# Reading a Charged Helix: An Antibody Against a TRCF Domain

## An arginine among glutamates

The most distinctive residue of this site is an arginine on a helix, with glutamates close by on either side of it in the sequence. A binder that settles here must satisfy several negative charges without crowding the positive one. The target is a TRCF domain-containing protein from Enterobacteriaceae, and the binder is an antibody Fv, made of a heavy-chain and a light-chain variable domain.

Everything said here about structure and binding is inferred by computation, not observed in an experiment. Whether any of these designs binds in reality is unknown.

Target sequence: PALIPEDYLPDVHARLILYKRIANAPDEEGLRELQVEMIDRFGLLPDPAKNLMRLTLLKLQAEKLGILKVDAGPQGGRIEFAADTQVDPLVG

Starting design: VH: QVQLVESGGNVVQPGRSLRLSCTASGFTVSENFMHWVRQAPDKGLEWVAIIYRNSGRKFYADSVKGRFTISRDNSKDTLYLQMNSLRAEDTAVYYCAKELSEDNLSSSLGVWGQGTTVTVSS VL: DIQMTQSPSTLSASVGDRVTITCRASQSILNELAWYQQKPGKAPKLLIYKASSLESGVPSRFSGSGSGTEFTLTISGLQPDDFATYYCQQDFYRITFGQGTKVEIK

The predicted pose of the binder on its target:
Amino acid sequence: PALIPEDYLPDVHARLILYKRIANAPDEEGLRELQVEMIDRFGLLPDPAKNLMRLTLLKLQAEKLGILKVDAGPQGGRIEFAADTQVDPLVG
Amino acid sequence: QVQLVESGGNVVQPGRSLRLSCTASGFTVSENFMHWVRQAPDKGLEWVAIIYRNSGRKFYADSVKGRFTISRDNSKDTLYLQMNSLRAEDTAVYYCAKELSEDNLSSSLGVWGQGTTVTVSS
Amino acid sequence: DIQMTQSPSTLSASVGDRVTITCRASQSILNELAWYQQKPGKAPKLLIYKASSLESGVPSRFSGSGSGTEFTLTISGLQPDDFATYYCQQDFYRITFGQGTKVEIK
């Protein structure tokens, strides 16, 4: 699974903000900064959150190669990050 | 052809300051995540500091925070470590290191300098 | 912080032996682990990254495995050049190294 677990961060609003910030990270360095911020504020990342970061990096790499542009032409990058949000039904 | 060369190691008394330099060739320092790692005599490796490639954001080990500053001069492709308020436990060989170039959220250190020795003793 | 514990601290082996060094992380780091070789008076040299990927120029007798919290470096058919100290390193957050494993000639 790739999500921010409720027992790591119970506040639904905070999780939604972080999902949005992760989805909008411009590059790998931005993702690193988010990782550091999360660890500093909430503690070491559980496996589902690490997986979310890795999947986001894969999405960024795919966009660089043009793959997501073709798949997400009508909807931009929204579909992939909506799917990540939908994997965490508590945040939805 | 990718190379890192450290310099500036010396023997100094406790409380003094020292600046280490690390000159890069074959790549651009500001396009890479750069680190300092140290090794006390007959001891293991200890990470000291990182400087991020684009933002230049810096992070430090707790043992040196507030005393050491990592920095770079992009016009010279040179990385620096300013070490203030030196203590005996800072005695070590200091290495600069470059991460592998892949964007992969990891800090595996693919290129290391030869090291420069800092000895802090009364 | 993520603590890295290597075992054994020292091992004695002969040329041709199969050597296994383990590294345990205090928290899951997925596959974010590297292995380094260091000889006296020299800088460490990267052997393995991402737990199992062999760095360019490293002999195929070196291999890495594991994920999560348990990782292994294996040297199949130990050579004289392999007598050194080996360090694992997690690189997910605020790099930490294992304490090292010295491989000595028997």
């Amino acid at each position: 699974p790739a999500l921010i677990p409720e027992d790591y961060l119970p506040d639904v609003h905070a999780r939604l903000i972080l999902y949005k910030r992760i989805a909008n990270a411009p590059d790998e360095e931005g993702l690193r900064e988010l990782q550091v911020e999360m660890i500093d504020r909430f503690g070491l990342l559980p496996d589902p959150a690490k997986n979310l970061m890795r999947l986001t990096l894969l999405k960024l790499q795919a966009e660089k190669l043009g793959i997501l542009k073709v798949d997400a032409g009508p909807q931009g990058g929204r579909i992939e990050f909506a799917a990540d949000t939908q994997v965490d039904p508590l945040v939805g | 052809q990718v190379q890192l060369v450290e310099s500036g190691g010396n023997v100094v008394q406790p409380g003094r300051s020292l600046r280490l330099s690390c000159t890069a060739s074959g790549f651009t320092v500001s396009e890479n995540f750069m680190h300092w790692v140290r090794q006390a005599p007959d001891k293991g490796l200890e990470w000291v500091a990182i400087i991020y490639r684009n933002s230049g954001r810096k992070f430090y080990a707790d043992s040196v925070k507030g005393r050491f500053t990592i920095s770079r001069d992009n016009s010279k492709d040179t990385l620096y470590l300013q070490m203030n308020s030196l203590r005996a436990e800072d005695t070590a060989v200091y290495y600069c290191a470059k991460e592998l170039s892949e964007d992969n959220l990891s800090s595996s250190l693919g290129v290391w300098g030869q090291g420069t020795t800092v000895t802090v003793s009364s | 912080d993520i603590q890295m514990t290597q075992s054994p601290s020292t091992l004695s082996a002969s040329v041709g032996d199969r050597v296994t060094i383990t590294c345990r992380a205090s928290q899951s780091i997925l596959n974010e682990l590297a292995w380094y070789q260091q000889k006296p008076g020299k800088a460490p040299k990267l052997l393995i990254y991402k737990a199992s990927s062999l760095e360019s120029g490293v002999p195929s007798r070196f291999s890495g495995s594991g994920s999560g919290t348990e990782f292994t470096l294996t040297i199949s058919g130990l050579q004289p050049d392999d007598f050194a100290t080996y360090y694992c390193q997690q690189d997910f957050y605020r790099i930490t190294f294992g304490q090292g494993t010295k491989v000595e000639i028997k």

Numbering runs sequentially along each chain. The arginine is the target's Arg32, and its acidic neighbors are Glu28, Glu29 and Glu33. In the starting model, the heavy chain covers this stretch: Phe33 and Tyr52 lie against Glu29 and Arg32, while Arg53 forms a salt bridge with Glu28. The light chain sits over Ile39, Asp40, the loop residues Leu44 and Leu45, and a second positive patch, Lys50 and Arg54. Each candidate below changes the best design so far, called the parent.

## CDR-H3 and CDR-L3

The first candidate carries the swap D103N in heavy-chain CDR-H3. Predicted binding is unchanged, and the parent stays. Asp103 sits near Glu28, a like charge, and also touches Leu57; its backbone hydrogen-bonds to Gln61. Asn103 keeps only that backbone bond. Relief from repulsion may roughly offset the lost contact.

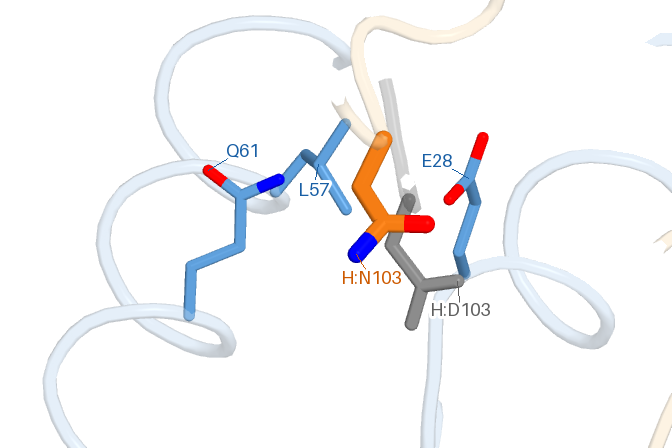
Heavy-chain D103N in close-up, with the old side chain gray, the new one orange, and the target's Glu28, Leu57 and Gln61 blue. The close-ups each come from a single predicted structure, whose polar contacts are dashed; the description keeps to bonds found in a majority of the models.

The next candidate makes the light-chain swap Y93R in CDR-L3. It is predicted to diminish binding severely, so the parent is kept. Tyr93 rests against Ile39 and Leu44 and hydrogen-bonds to Asp40. With Arg93 the model finds no reliable placement, leaving no new contacts to interpret. A charged side chain probably suits this largely apolar pocket poorly.

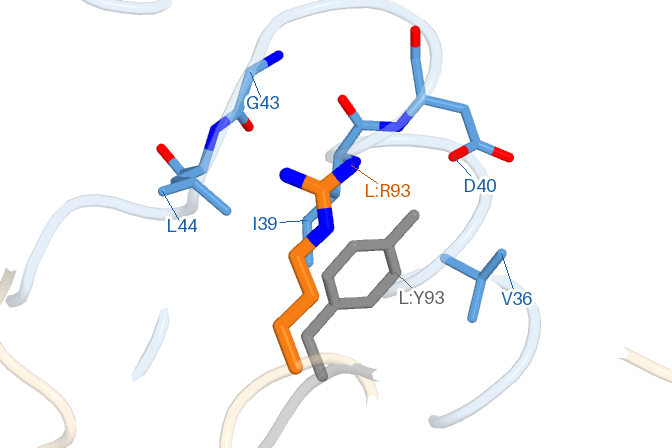
Light-chain Y93R, with the variant laid onto the earlier design's pose near the target's Val36, Ile39, Asp40, Gly43 and Leu44.

## CDR-H1 and CDR-H2 around Glu28 and Glu29

In heavy-chain CDR-H2, a candidate tests R53N. It scores far below the parent in the predictions and is dropped. Arg53 makes a salt bridge with the target's Glu28; for Asn53 no trustworthy pose emerges. The likely reason is charge: asparagine is neutral and cannot replace the salt bridge.

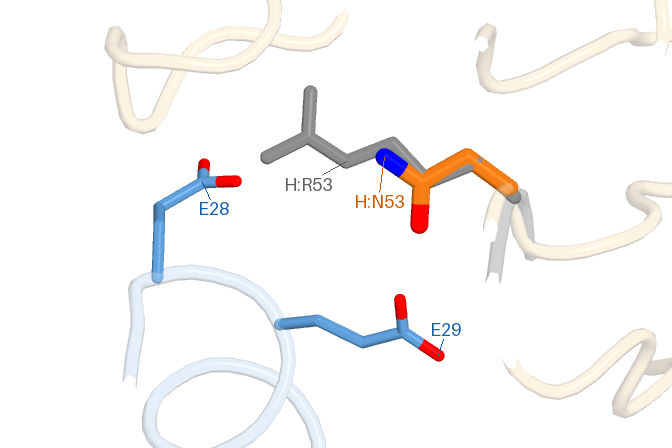
Heavy-chain R53N, with the variant laid onto the earlier design's pose beside the target's Glu28 and Glu29.

The swap F33Y, in heavy-chain CDR-H1, comes next. Predicted binding is improved, and this candidate becomes the new parent. Phe33 lies against Glu29 and Arg32. Tyr33 keeps both contacts, reaches Glu28 as well, and hydrogen-bonds to it. The added hydroxyl plausibly helps by giving an aromatic side chain a polar link to an acid.

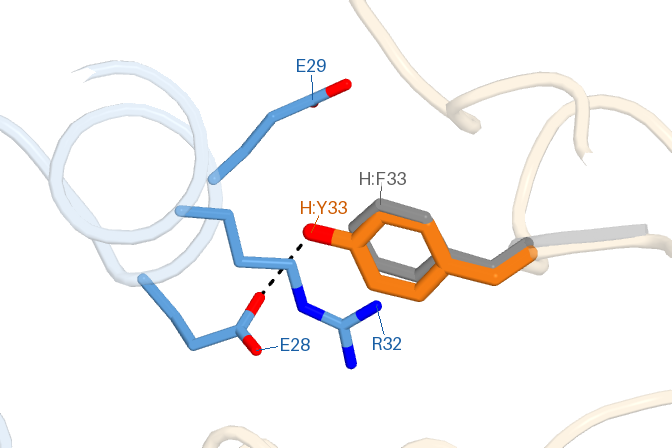
Heavy-chain F33Y in close-up with the target's Glu28, Glu29 and Arg32.

On this parent, heavy-chain Y52R is tried in CDR-H2. It ranks much lower by prediction, and the parent remains. Tyr52 spreads over Glu29, Arg32 and Glu33, whereas the Arg52 version yields no dependable pose. Although glutamates are nearby, a second arginine here may be repelled by the target's Arg32.

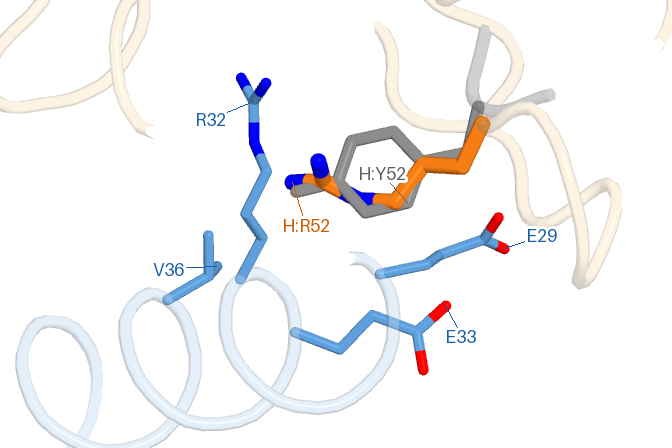
Heavy-chain Y52R in close-up with the target's Glu29, Arg32, Glu33 and Val36.

Another candidate returns to CDR-H1 with heavy-chain Y33R. Predicted binding is reduced, plainly though not drastically, and Tyr33 stays in the parent. Arg33 gains salt bridges with Glu28 and Glu29, but it also lies close to the like-charged Arg32. The whole pose shifts: Tyr52 loses Arg32, Arg53 trades its salt bridge with Glu28 for one with Glu29, and Ser55 loses its backbone hydrogen bond to Glu29. Repulsion from Arg32 may help explain why the new salt bridges do not pay off.

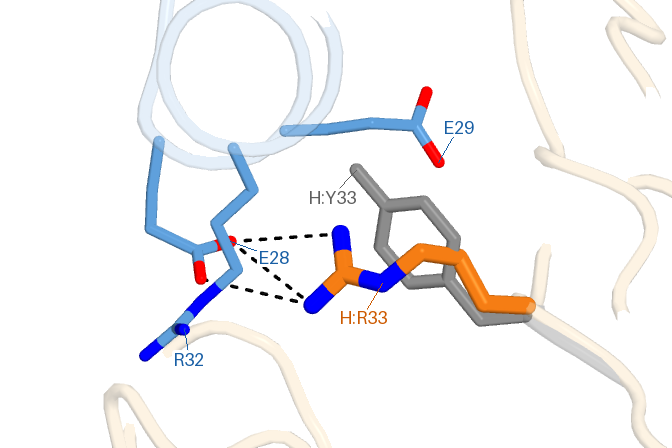
Heavy-chain Y33R, with the old binder laid onto the new pose near the target's Glu28, Glu29 and Arg32.

The same position then receives alanine, as heavy-chain Y33A. This swap is predicted to diminish binding sharply, and the parent is unchanged. Ala33 makes no lasting contact with the target. The pose shifts again, costing Tyr52 its contact with Arg32, Arg53 its salt bridge with Glu28 and Ser55 its backbone hydrogen bond to Glu29. Alanine is probably too small to fill the space left by tyrosine.

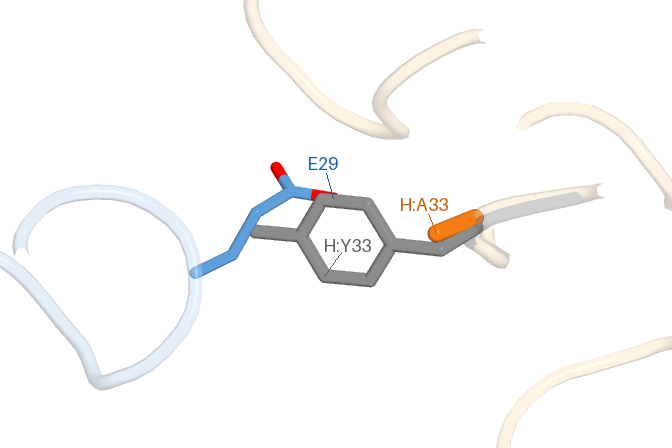
Heavy-chain Y33A, with the old binder laid onto the new pose near the target's Glu29.

Heavy-chain Y33T restores a hydroxyl, but on a small side chain. The candidate scores far below the parent in the predictions and is set aside. No convincing pose is found, so Tyr33's contacts with Glu28, Glu29 and Arg32 have no modelled replacement. A hydroxyl without the aromatic ring seems insufficient here.

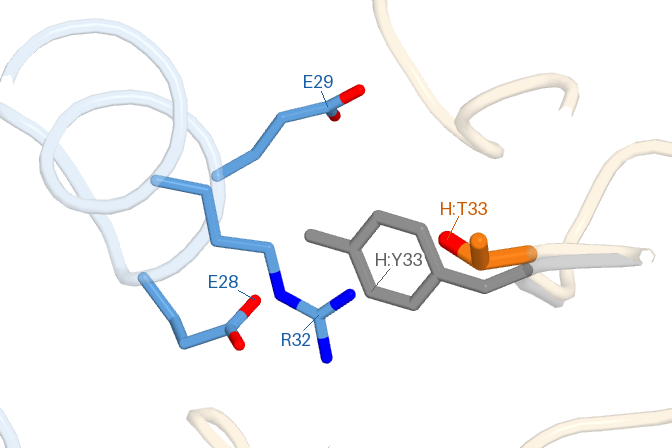
Heavy-chain Y33T, with the variant laid onto the earlier design's pose near the target's Glu28, Glu29 and Arg32.

Heavy-chain Y33D puts an acid at this position. Predicted binding is strongly reduced, and Tyr33 is retained. Again the model settles on no credible arrangement. Aspartate could in principle attract Arg32, but repulsion from Glu28 and Glu29 is a likely obstacle.

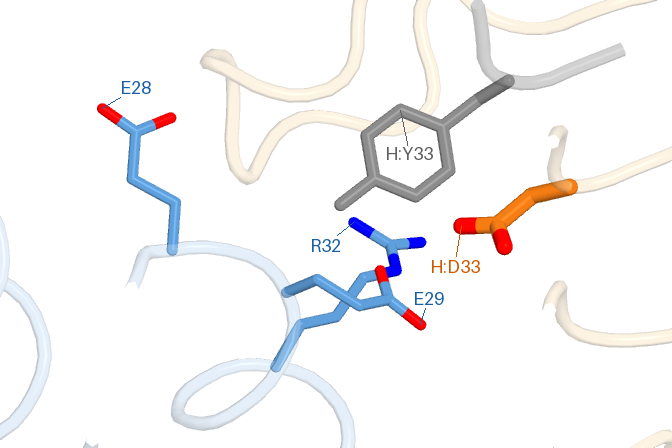
Heavy-chain Y33D in close-up with the target's Glu28, Glu29 and Arg32.

## Light-chain loops and the CDR-H3 serine

Attention moves to light-chain CDR-L3 with F92D. The swap is predicted to boost binding, and the candidate becomes the parent. Phe92 touches Leu45 and Lys50; Asp92 only grazes Gln35 and Ile39. Elsewhere, heavy-chain Arg53 gains a backbone hydrogen bond to Glu29, while Ser107 loses its hydrogen bond to Arg32 and light-chain Tyr93 leaves Leu44. These contacts do not clearly account for the gain. A negative charge in the neighborhood of Lys50 may be favorable, though no salt bridge appears in this model.

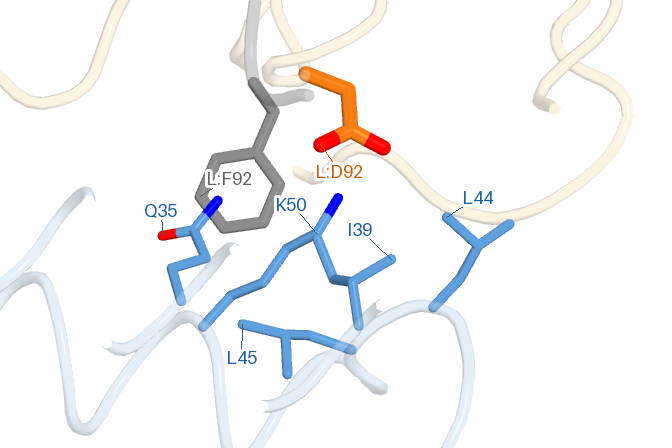
Light-chain F92D in close-up with the target's Gln35, Ile39, Leu44, Leu45 and Lys50.

In heavy-chain CDR-H3, the next swap is S107H. It scores level with the parent, which is kept. Ser107 has only marginal contact with Arg32, while His107 lies against that arginine and hydrogen-bonds to it. Light-chain Glu32, meanwhile, loses its packing against Arg54. The contacts do not settle why the closer approach to Arg32 brings no predicted gain.

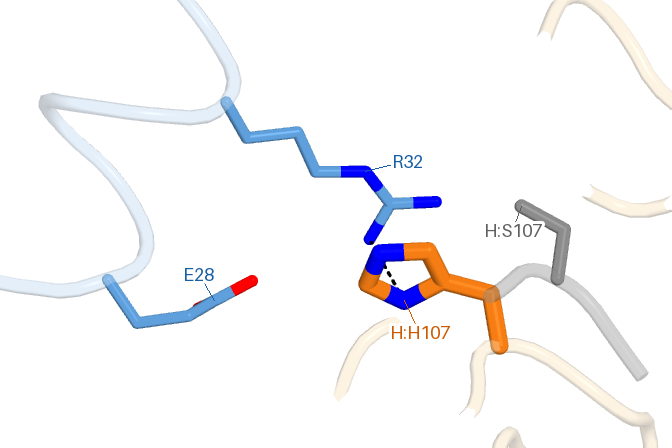
Heavy-chain S107H in close-up with the target's Glu28 and Arg32.

Light-chain Y93I tests an apolar side chain in CDR-L3. Predicted binding is essentially the same, and Tyr93 stays. In this parent, Tyr93 touches Val36 and Ile39 and hydrogen-bonds to Asp40. Ile93 gives up that bond and instead contacts Arg32 and Gln35. An uncharged, apolar side chain appears acceptable here even without the tie to Asp40.

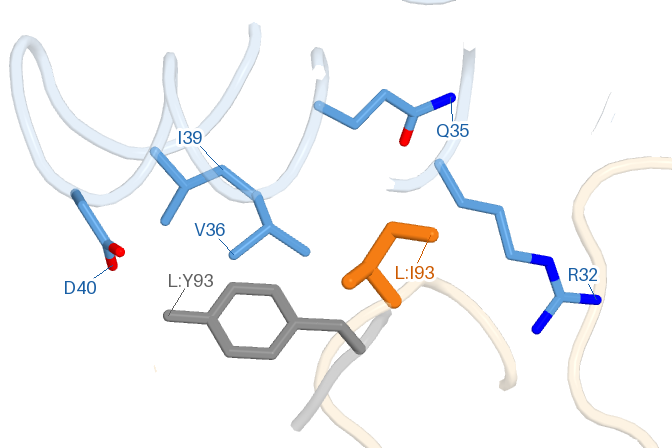
Light-chain Y93I in close-up with the target's Arg32, Gln35, Val36, Ile39 and Asp40.

In CDR-L1, a candidate makes the light-chain swap L30M. It ranks about equal to the parent and is not carried forward. Both side chains rest against Asp47, Lys50 and Arg54. Nearby, Glu32 gains a salt bridge with Lys50, but Ser28 loses a backbone hydrogen bond to the same residue. Leucine and methionine are similar in size and both apolar, which probably makes them interchangeable here.

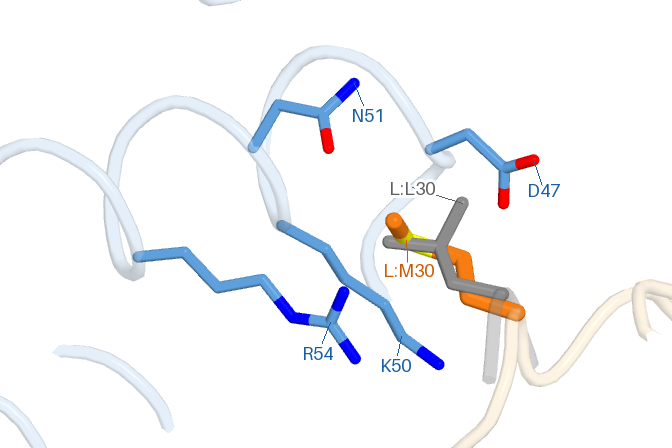
Light-chain L30M in close-up with the target's Asp47, Lys50, Asn51 and Arg54.

## CDR-H2, CDR-L1 and the far side of CDR-H3

Back in CDR-H2, heavy-chain R53Y offers an aromatic side chain to the glutamates. Predicted binding falls sharply, and Arg53 is kept. Tyr53 does hydrogen-bond to Glu28, contacts Glu29 and retains the backbone hydrogen bond to Glu29. Yet the salt bridge is gone, and neighboring Asn54 loses its side-chain hydrogen bond to Glu29. Neutral contacts seem a poor substitute for positive charge.

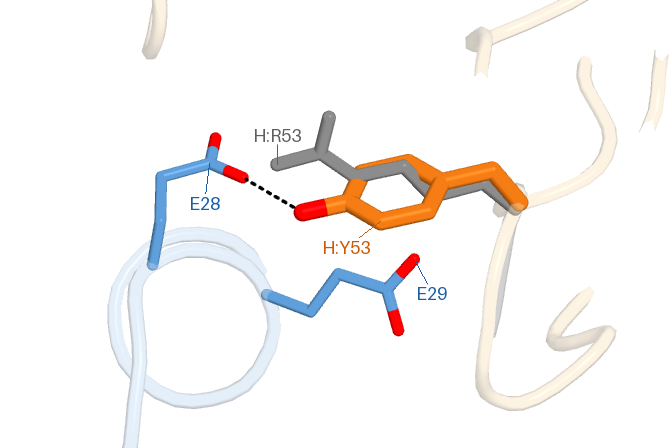
Heavy-chain R53Y in close-up with the target's Glu28 and Glu29.

Heavy-chain R53Q tries a longer polar side chain than asparagine. The candidate is predicted to bind less well, a plain loss rather than a severe one, and the parent stands. Gln53 keeps only the backbone hydrogen bond to Glu29, and Tyr33 loses its contact and hydrogen bond with Glu28. The missing positive charge is again the simplest likely cause.

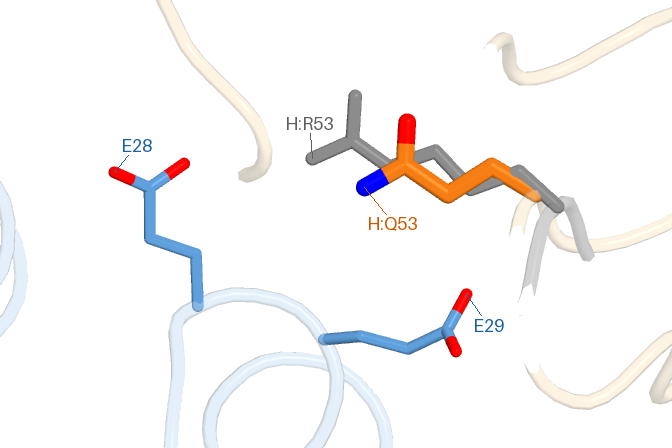
Heavy-chain R53Q in close-up with the target's Glu28 and Glu29.

The light-chain swap E32D, in CDR-L1, shortens an acid while keeping its charge. It ranks higher than the parent in the predictions and replaces it. Glu32 forms a salt bridge with Arg54; Asp32 pairs with both Lys50 and Arg54. Heavy-chain Leu105 also gains a backbone hydrogen bond to Glu28, and Ser107 recovers one to Arg32, while Arg53 loses its backbone bond to Glu29. Engaging both positive residues is a reasonable explanation for the gain.

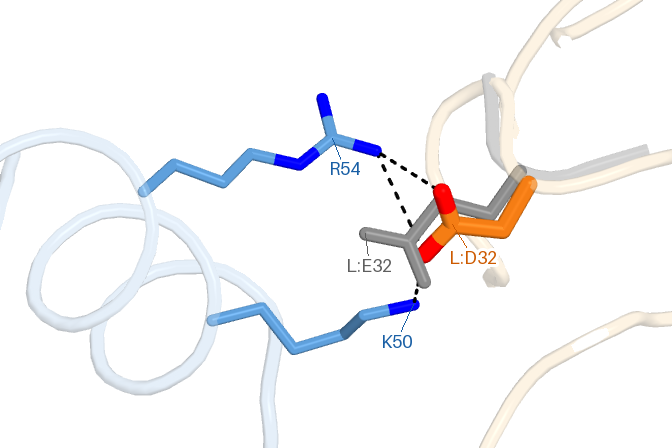
Light-chain E32D in close-up with the target's Lys50 and Arg54.

Light-chain Y93R is now tested again, on this newer parent. Once more it scores far below the parent by prediction and is rejected. This time Arg93 is placed, touching Ile39 and forming a salt bridge with Asp40. However, heavy-chain Leu105 loses its contact and backbone hydrogen bond with Glu28, and Ser106 loses its backbone hydrogen bond to Arg32. One salt bridge apparently does not make a charged side chain suitable beside apolar Val36 and Ile39.

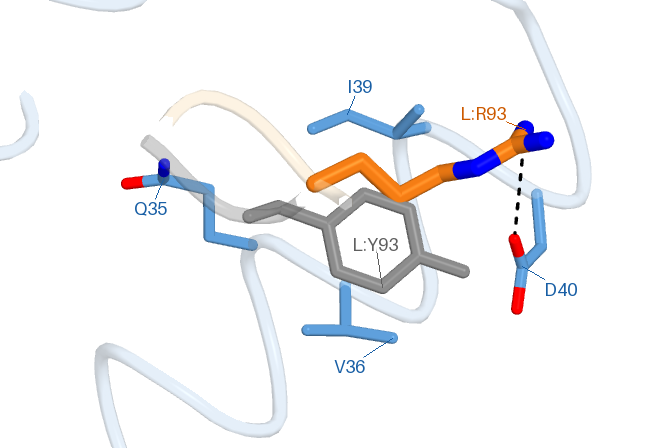
Light-chain Y93R in close-up with the target's Gln35, Val36, Ile39 and Asp40.

Heavy-chain E102Y alters a CDR-H3 residue facing away from the main contacts. Predicted binding is unchanged, and the parent is retained. Neither Glu102 nor Tyr102 holds a stable contact with the target, which is consistent with the flat result.

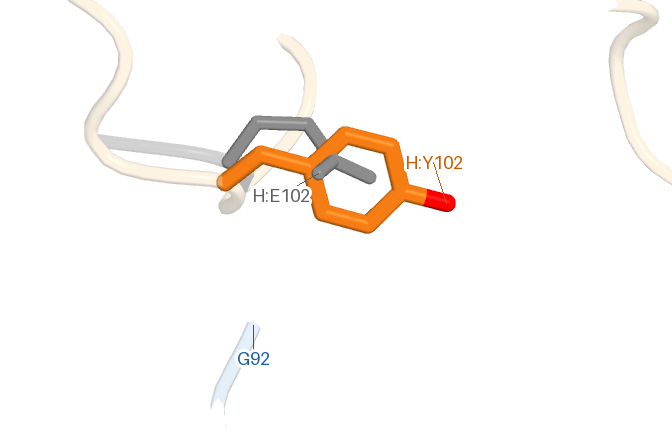
Heavy-chain E102Y in close-up with the target's Gly92.

## The finished design

The overall best is the parent carrying heavy-chain F33Y with light-chain F92D and E32D. It ranks far higher than the starting design in the predictions. Its model also shows light-chain Asp92 in a salt bridge with Lys50, a contact absent when that swap first appeared.

Final design: VH: QVQLVESGGNVVQPGRSLRLSCTASGFTVSENYMHWVRQAPDKGLEWVAIIYRNSGRKFYADSVKGRFTISRDNSKDTLYLQMNSLRAEDTAVYYCAKELSEDNLSSSLGVWGQGTTVTVSS VL: DIQMTQSPSTLSASVGDRVTITCRASQSILNDLAWYQQKPGKAPKLLIYKASSLESGVPSRFSGSGSGTEFTLTISGLQPDDFATYYCQQDDYRITFGQGTKVEIK

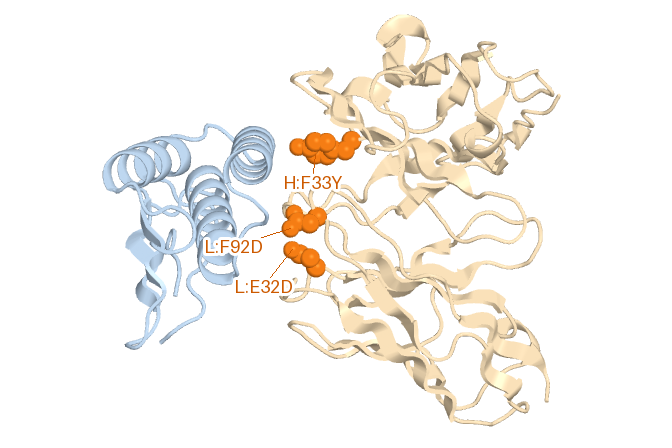
The whole final complex, with the target pale blue, the binder pale orange, and the side chains that differ from the start shown as orange spheres.

## What this target wants from a binder

The predictions favor a binder that matches charge on both sides of the site. Toward Glu28 and Glu29, heavy-chain position 53 needs arginine: asparagine, glutamine and tyrosine all lose ground, even when tyrosine hydrogen-bonds to Glu28. Position 33 favors a tyrosine, whose ring and hydroxyl work together. Phenylalanine ranks lower, arginine loses despite its salt bridges, and alanine, threonine and aspartate fare much worse. At position 52, tyrosine is favored over arginine, the only alternative tried.

Toward Lys50 and Arg54, the light chain benefits from acids. Aspartate is favored over glutamate at position 32 and over phenylalanine at position 92, although the reason for the latter remains less certain. Light-chain position 93 accepts tyrosine or isoleucine but not arginine, and position 30 accepts leucine or methionine.

Heavy-chain positions 102, 103 and 107 tolerate the swaps tried, so they offer room for change but no demonstrated gain. Asn54, Ser55, Glu99 and Leu105 make prominent modelled contacts in the heavy chain, but their side chains remain untested.

The main things to avoid are extra positive charge near Arg32, loss of the positive charge facing Glu28, and a charged side chain in the apolar pocket around Ile39. A new salt bridge is not enough by itself: its value depends on what the rest of the interface gives up.